Substitutions in a minibinder against elongation factor Ts

The target is bacterial elongation factor Ts.

Target sequence: MSISVDDIKKLREETGAGIADCREALEEAKGDLEKAKQVLKKKGLDKAGSKSDREVRAGIVDVYSHGGRVGVMVELLCETDFVARTDDFKNLAHELSLQIASMRPDSVSDLLEQEYVRDPSLKIDDLIKAAVLKLGENIQVGRFERIELGK

Starting binder: DDDDDDPYDRFWRYAAYRSQGTKRERIRGVLRGIVQEAENFQKAMAQKVEEALEEGGSLSREEFQKIYDRQMLAAEILVYDLLQQLAKILAEQ

The two are predicted to dock like this:
């Protein structure tokens, strides 16, 4: 049973895994593309797109109130409850609440392009990428709301 | 074990050093953060005032007050958060 180059290419395009890993997965799955995807997923070998494309099913909603005059809710998403419970993840969510409260982004896209208010040499998107690298899971900002009294 | 000056590592050092280390080290971290916020406020005010003068040629009292109120609210939010962290540290046994 030989594994075609076209099958390897297709699996790589769909999973982002390395060519050698794709070949091994197809061999283990005996040429079945869907089973090979499951093999790669089980082994955690979905490569470079794997973190940014991974399904986020966990997270927290951080709530910040500044003297009853400004309120923020921000949804920070990750893959597992384990990461969601870490101090690093909670601290990131809190920092995002403070950023939103102080800098008033219009959208998630706008938030990600803002300079981090505590250190303008970083963008908020850089903070998210830093968290992905440190915590090993895909992390996304979901929704947020900011309400300011009388505005 | 050697941290390079990677911006991603810089974030974690700034954001986390207030929660890590000895009580004395964490207090010093919070105080450093407060000084940084005062410096950030001064820089932001100077930048926003300069931008407004370049766009309009002059700056009315009302325009200045809007800039000031916005920058002051941001500084207040950040400093109050740091003061809350300090209060928690001081309350530890």

All structures and outcomes here are computed rather than measured, so any effect on binding may be mistaken.

What happens when Ile77 to Gln and Leu78 to Glu alter the third helix of the starting binder, our first reference? The variant is far inferior by the score. Ile77 lay against the target's Tyr64, His66, Leu98, Ala101 and Ser102, and Leu78 against its Leu98, Val117 and Arg118. The variant cannot be reliably placed, probably because polar groups suit this largely nonpolar surface poorly.

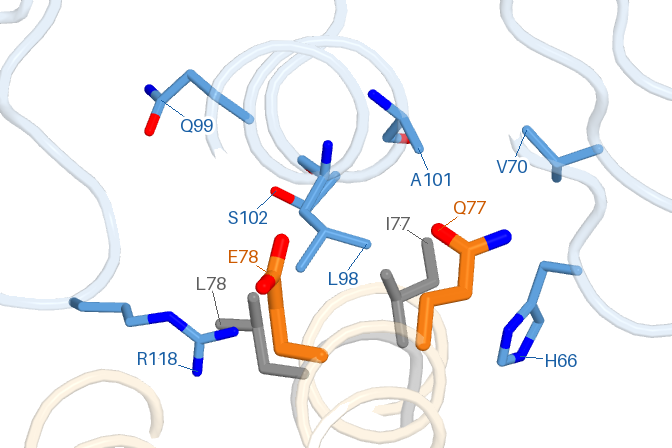
Ile77 to Gln and Leu78 to Glu, overlaid on the earlier pose near target His66, Leu98 and Arg118, with old side chains gray, new ones orange and target residues blue. Only one of the repeated predictions is pictured each time, with dashes for its possible hydrogen bonds; the text counts only contacts that most of the models share.

How do Phe11 to Leu, Glu76 to Leu and Leu78 to Gln fare? By the score, they are inferior. In the first helix, Leu11 keeps the target's Tyr116 and Leu127 but exchanges Leu92 for Leu122. Leu76 forfeits a salt bridge to target Arg69, while Gln78 gives up target Leu98 for hydrogen bonds to Ser102 and Arg118, apparently insufficient compensation.

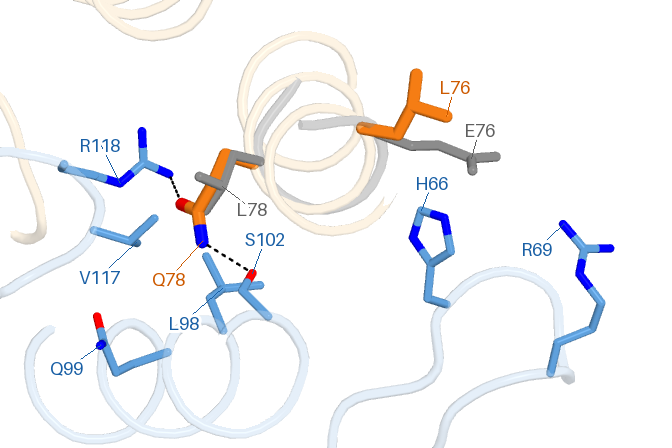
Leu78 to Gln and Glu76 to Leu, beside target Arg69, Leu98, Ser102 and Arg118.

What about Arg10 to Thr, Tyr80 to Leu and Asp81 to Tyr? The result is inferior. Thr10 loses arginine's salt bridge to target Asp119 and hydrogen bond to Ser121. Leu80 still meets target His66. Tyr81 rests against target His94 and Leu98, but lacks aspartate's hydrogen bond to His94 and salt bridge to Arg118. The lost polar links may explain the decline.

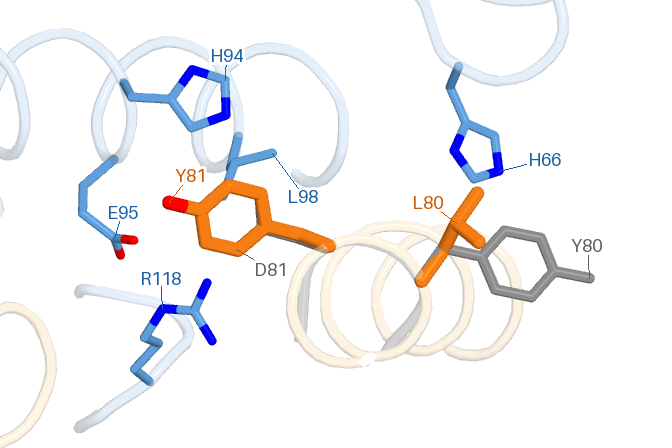
Asp81 to Tyr and Tyr80 to Leu, near target His66, His94, Leu98 and Arg118.

Where do Trp12 to Val and Ala74 to Gly leave the design? The score rates it inferior. Trp12 spanned the target's Asp88, Ala130, Ala131 and Lys134, whereas the short valine holds no lasting contact. Position 74 only grazes target Ser102 either way, so the missing ring is the likelier cause, although glycine can also destabilize a helix.

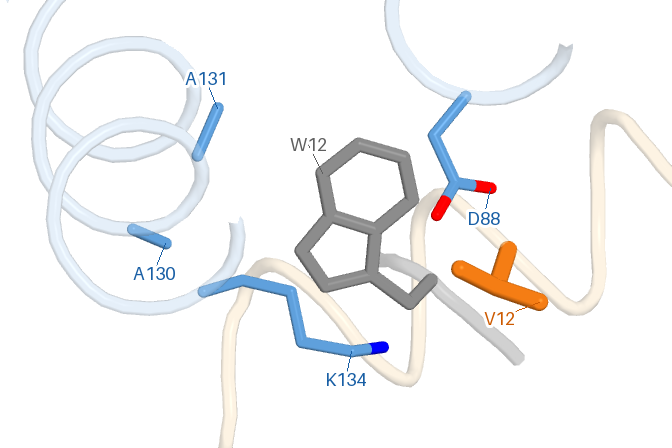
Trp12 to Val, facing target Asp88, Ala130, Ala131 and Lys134.

What follows from Phe11 to Gln, Trp12 to Pro and Ile77 to Met? This combination is far inferior, with no dependable binding pose. Two aromatic rings leave the first helix, proline may distort its backbone, and a long, flexible chain replaces the branched one beside target Leu98. Their separate effects are unknown.

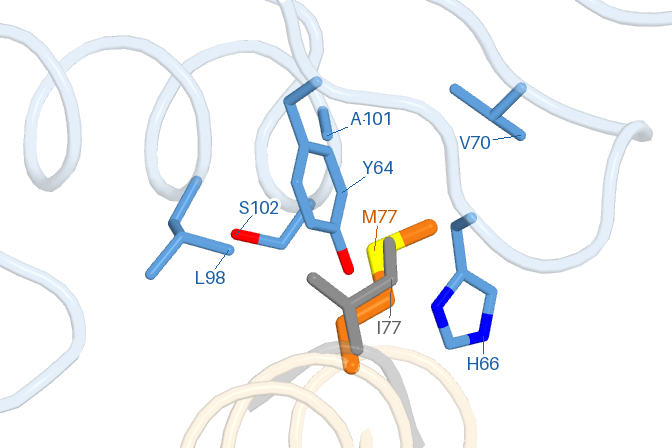
Ile77 to Met, with target Tyr64, His66 and Leu98.

How does the binder respond to Tyr8 to Met, Arg10 to Asp and Ala74 to Pro? It is about level by the score, and the reference stays. Met8 keeps target Ala130 but loses Asp126 and Leu133, Asp10 lets go of target Asp119 and Ser121, and Pro74 settles against target Ser102. Tyr8 and Arg10 thus seem dispensable, unless proline offsets their loss.

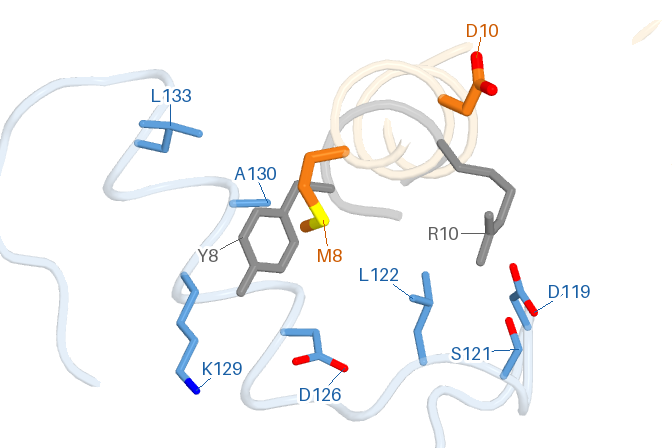
Tyr8 to Met and Arg10 to Asp, near target Asp119, Ser121, Asp126 and Ala130.

What do Arg70 to Glu and Ile77 to Ser do? They prove far inferior by the score. Binder Arg70 sat near the like-charged target Arg104, so glutamate could in principle help, yet no trustworthy pose emerges. A small, polar serine probably cannot replace isoleucine against target Tyr64 and Leu98.

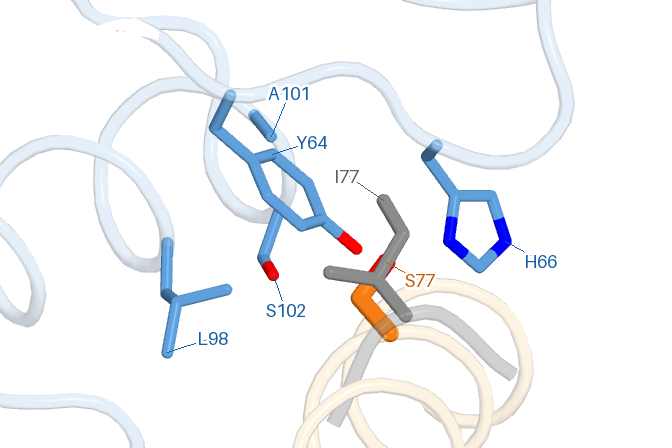
Ile77 to Ser, opposite target Tyr64, His66, Leu98 and Ala101.

How do Tyr8 to Ile, Glu37 to Asp and Ile77 to Val compare? The variant is far superior by the score and becomes the reference. Ile8 keeps target Ala130, trading Asp126 and Leu133 for Leu122. In the second helix, Asp37 preserves a salt bridge to target Arg118. Val77 retains all of isoleucine's partners except Ser102, which binder Leu73 now meets. Binder Lys48 also pairs with target Glu115, and binder Arg70 reaches target Met103. Smaller side chains of similar chemistry may let the helices seat better, but the credit is shared.

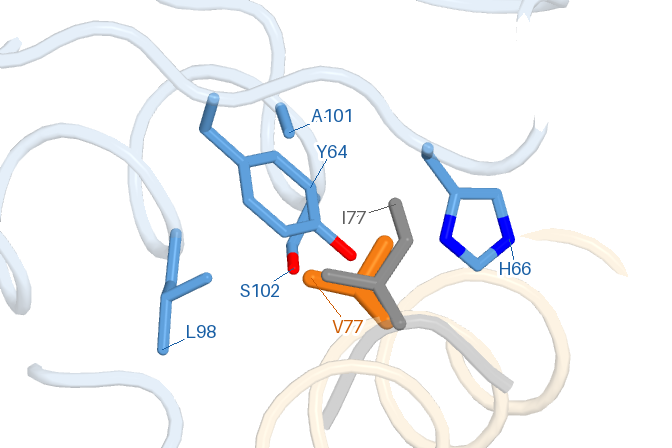
Ile77 to Val, among target Tyr64, His66, Leu98, Ala101 and Ser102.

What comes of pairing Trp12 to Asp with Ala15 to Trp? The pair is inferior to the new reference. Asp12 forms a salt bridge with target Lys134 but abandons Asp88 and Ala131. Where alanine only brushed target Asn91, Trp15 lies against Asn91 and Glu95. A ring one turn along the helix does not appear to replace the original.

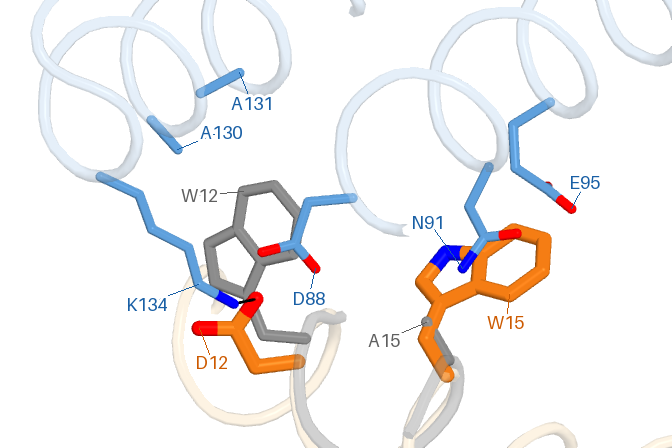
Trp12 to Asp and Ala15 to Trp, beside target Asn91, Glu95 and Lys134.

What is the effect of Tyr17 to Ala and Asn40 to Thr? The score finds the design superior, so both substitutions carry forward. Position 17 has no persistent target contact before or after. In the second helix, Thr40 keeps asparagine's hydrogen bond to the backbone of target Arg118 and adds close contact with Arg118 and Pro120. Threonine's combination of hydroxyl and methyl groups plausibly suits this loop.

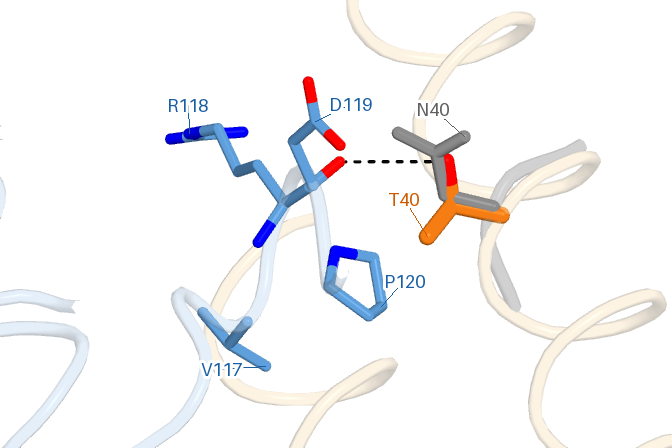
Asn40 to Thr, against target Arg118 and Pro120.

How does the design take Phe11 to Arg, Arg18 to Tyr and Leu73 to Val? It comes out far inferior. Arg11 hydrogen-bonds to the backbone of target Arg118 but leaves Leu127, bringing charge to a site that held a nonpolar ring. Tyr18 loses the salt bridge to target Glu95, and Val73 scarcely reaches target Ser102. Any of these could contribute.

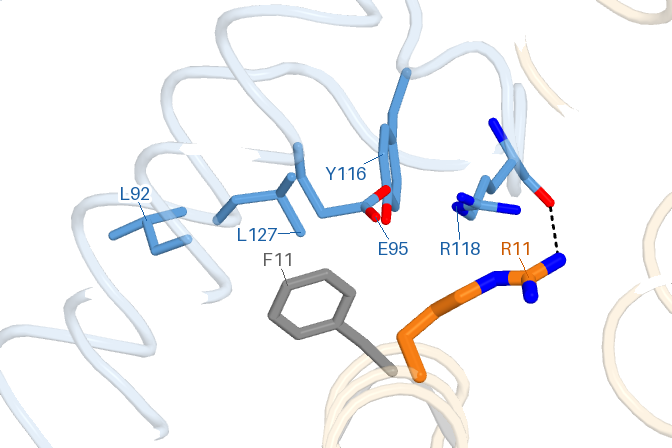
Phe11 to Arg, near target Tyr116, Arg118 and Leu127.

And Asp37 to Lys, Glu76 to Gln and Tyr80 to Asp? By the score, this set is far inferior. Lys37 turns attraction to target Arg118 into likely repulsion, and binder Thr40 loses its hydrogen bond to that loop. Gln76 lacks glutamate's hydrogen bond to target His66 and salt bridge to Arg69. Asp80 gains a hydrogen bond to target Tyr64, which seems too little in return.

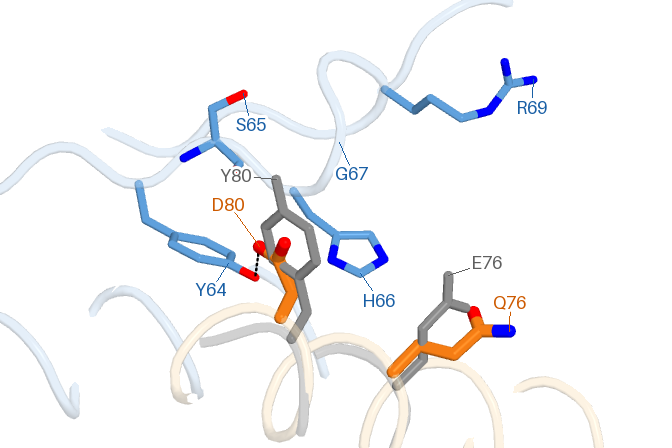
Tyr80 to Asp and Glu76 to Gln, around target Tyr64, His66 and Arg69.

What if the substitutions are Asp37 to Thr and Asp81 to Asn? The outcome is inferior. Thr37 no longer engages target Arg118. Asn81 keeps the hydrogen bond to target His94 and adds one to Tyr64, though binder Glu76 loses target His66. The missing salt bridge at 37 is a plausible cause, but it is not isolated.

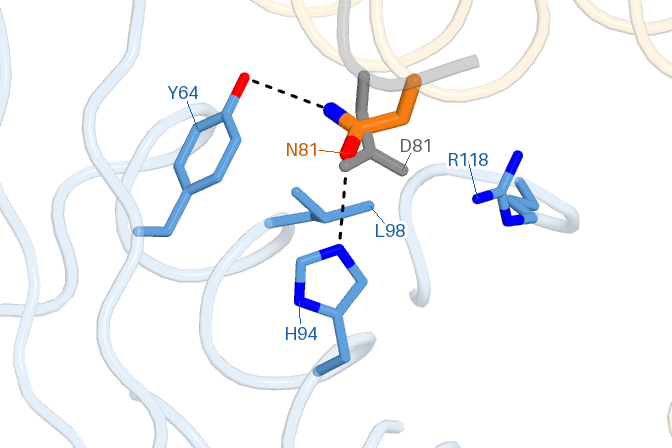
Asp81 to Asn, with target Tyr64, His94 and Leu98.

Where does the score put Trp12 to Ser, Ala74 to Lys and Glu76 to Ala? It marks them far inferior. Ser12 offers a hydrogen bond to target Asp88 in place of a broad ring, and nearby binder Ile8 and Phe11 lose target Leu122 and Leu127, respectively. Lys74 reaches target Met103 and Val117, but Ala76 surrenders the polar links to target His66 and Arg69. The first helix may depend on tryptophan for its seating.

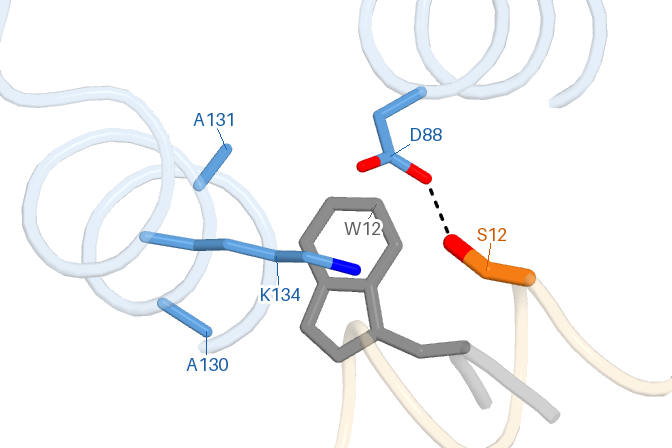
Trp12 to Ser, facing target Asp88, Ala131 and Lys134.

How do Leu73 to Phe, Ala75 to Leu and Tyr80 to Thr perform in the third helix? They are superior by the score and enter the reference. Phe73 keeps target Ser102 and extends to His66, a contact its larger ring may favor. Position 75 has no regular target partner either way. Thr80 loses target Gly67 but still meets His66, suggesting that a ring is unnecessary at 80.

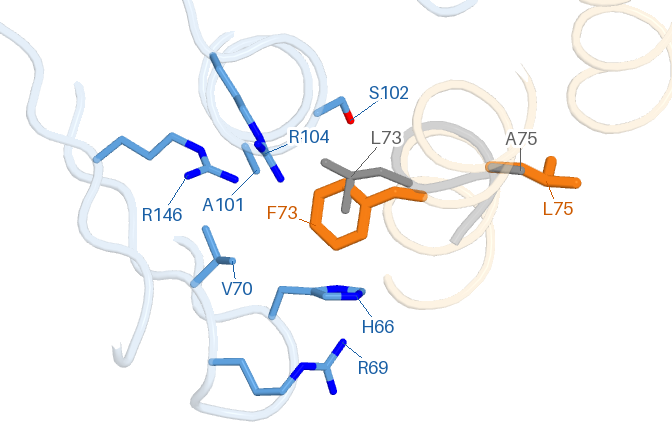
Leu73 to Phe and Ala75 to Leu, near target His66, Ser102 and Arg104.

What do Ser19 to His and Ala52 to Val bring? The score is essentially unchanged, and neither is kept. In the first helix, His19 makes fuller contact with target Asn91 than serine did, while position 52 in the second helix remains unengaged. Extra contact need not improve predicted binding.

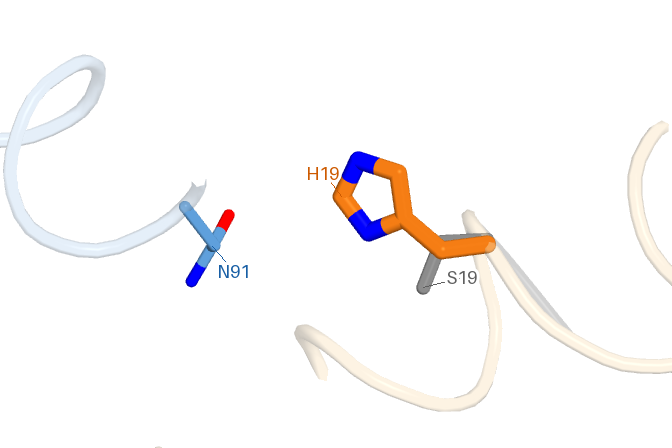
Ser19 to His, beside target Asn91.

What results from Asp37 to Gln and Val77 to Ile? The variant is inferior by the score. Gln37 touches target Arg118 without a salt bridge, and binder Thr40 loses its hydrogen bond there. Ile77 adds target Ala101 and Ser102, but binder Phe73 loses target His66. The missing charge, the added bulk or both may be responsible.

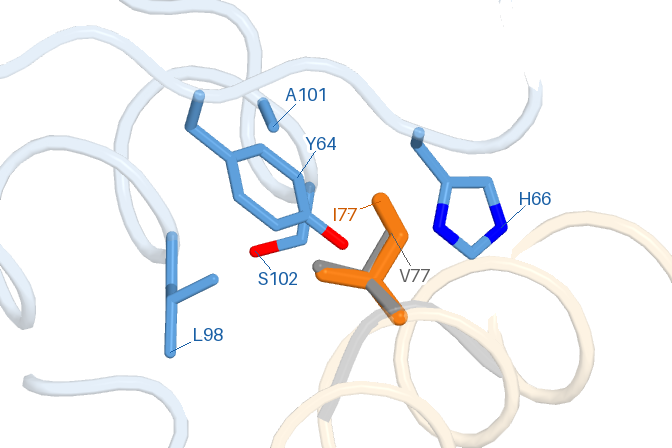
Val77 to Ile, among target Tyr64, His66, Leu98, Ala101 and Ser102.

How do Phe11 to Tyr, Phe73 to Val and Ala74 to Phe turn out? Together they are inferior. Tyr11 keeps target Tyr116 and Leu127, and Phe74 covers target Ser102, Met103 and Val117, which alanine only skimmed. Val73, however, loses target His66 and Ser102, and binder Glu76 loses its hydrogen bond to His66. Weaker contact around that histidine may outweigh the gain.

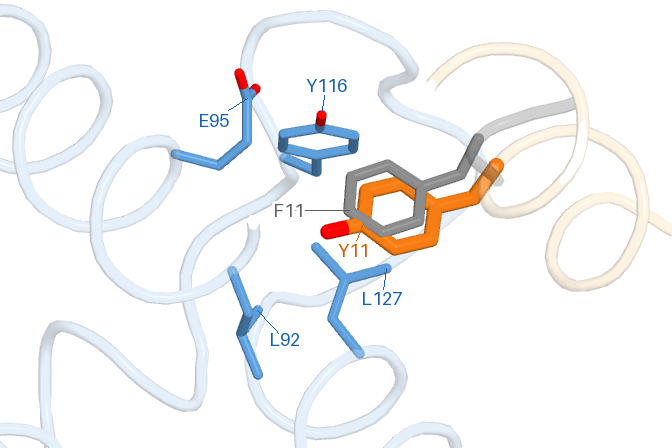
Phe11 to Tyr, near target Tyr116 and Leu127.

The best design is the last reference, far superior to the start by the score, with a confidently predicted interface. It carries Ile8, Ala17, Asp37, Thr40, Phe73, Leu75, Val77 and Thr80.

Final binder: DDDDDDPIDRFWRYAAARSQGTKRERIRGVLRGIVQDAETFQKAMAQKVEEALEEGGSLSREEFQKIYDRQMFALEVLVTDLLQQLAKILAEQ

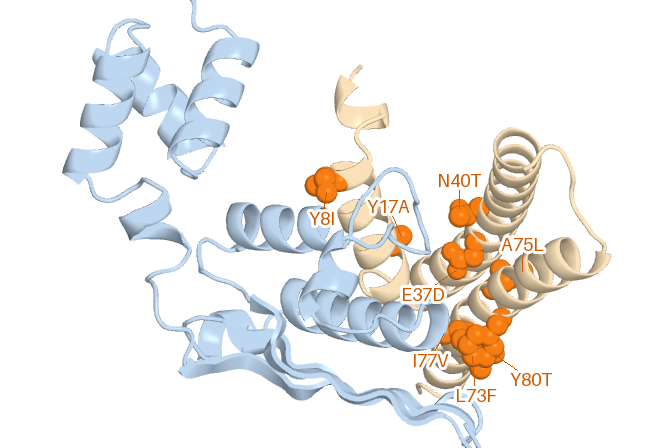
The final complex, with the target pale blue, the binder pale orange and side chains that differ from the start as orange spheres.

Although every trial combines substitutions, the predictions favor a consistent pattern. The binder's first helix wants Phe11 against target Tyr116 and Leu127, and Trp12 across target Asp88, Ala131 and Lys134, with nonpolar Ile8 alongside. The second helix wants an acidic residue at 37, preferably aspartate, for target Arg118, and threonine at 40 to grip the same loop. In the third, the predictions favor compact, nonpolar Val77 and Leu78 around target Leu98, Phe73 and Glu76 at target His66, and Asp81 hydrogen-bonded to target His94. Threonine suffices at 80.

The predictions disfavor polar side chains at 77 and 78, shrinking residue 12 or 73, replacing Phe11, and removing the negative charge at 37, 76 or 81. New hydrogen bonds and salt bridges are not predicted to repay the loss of the main nonpolar contacts.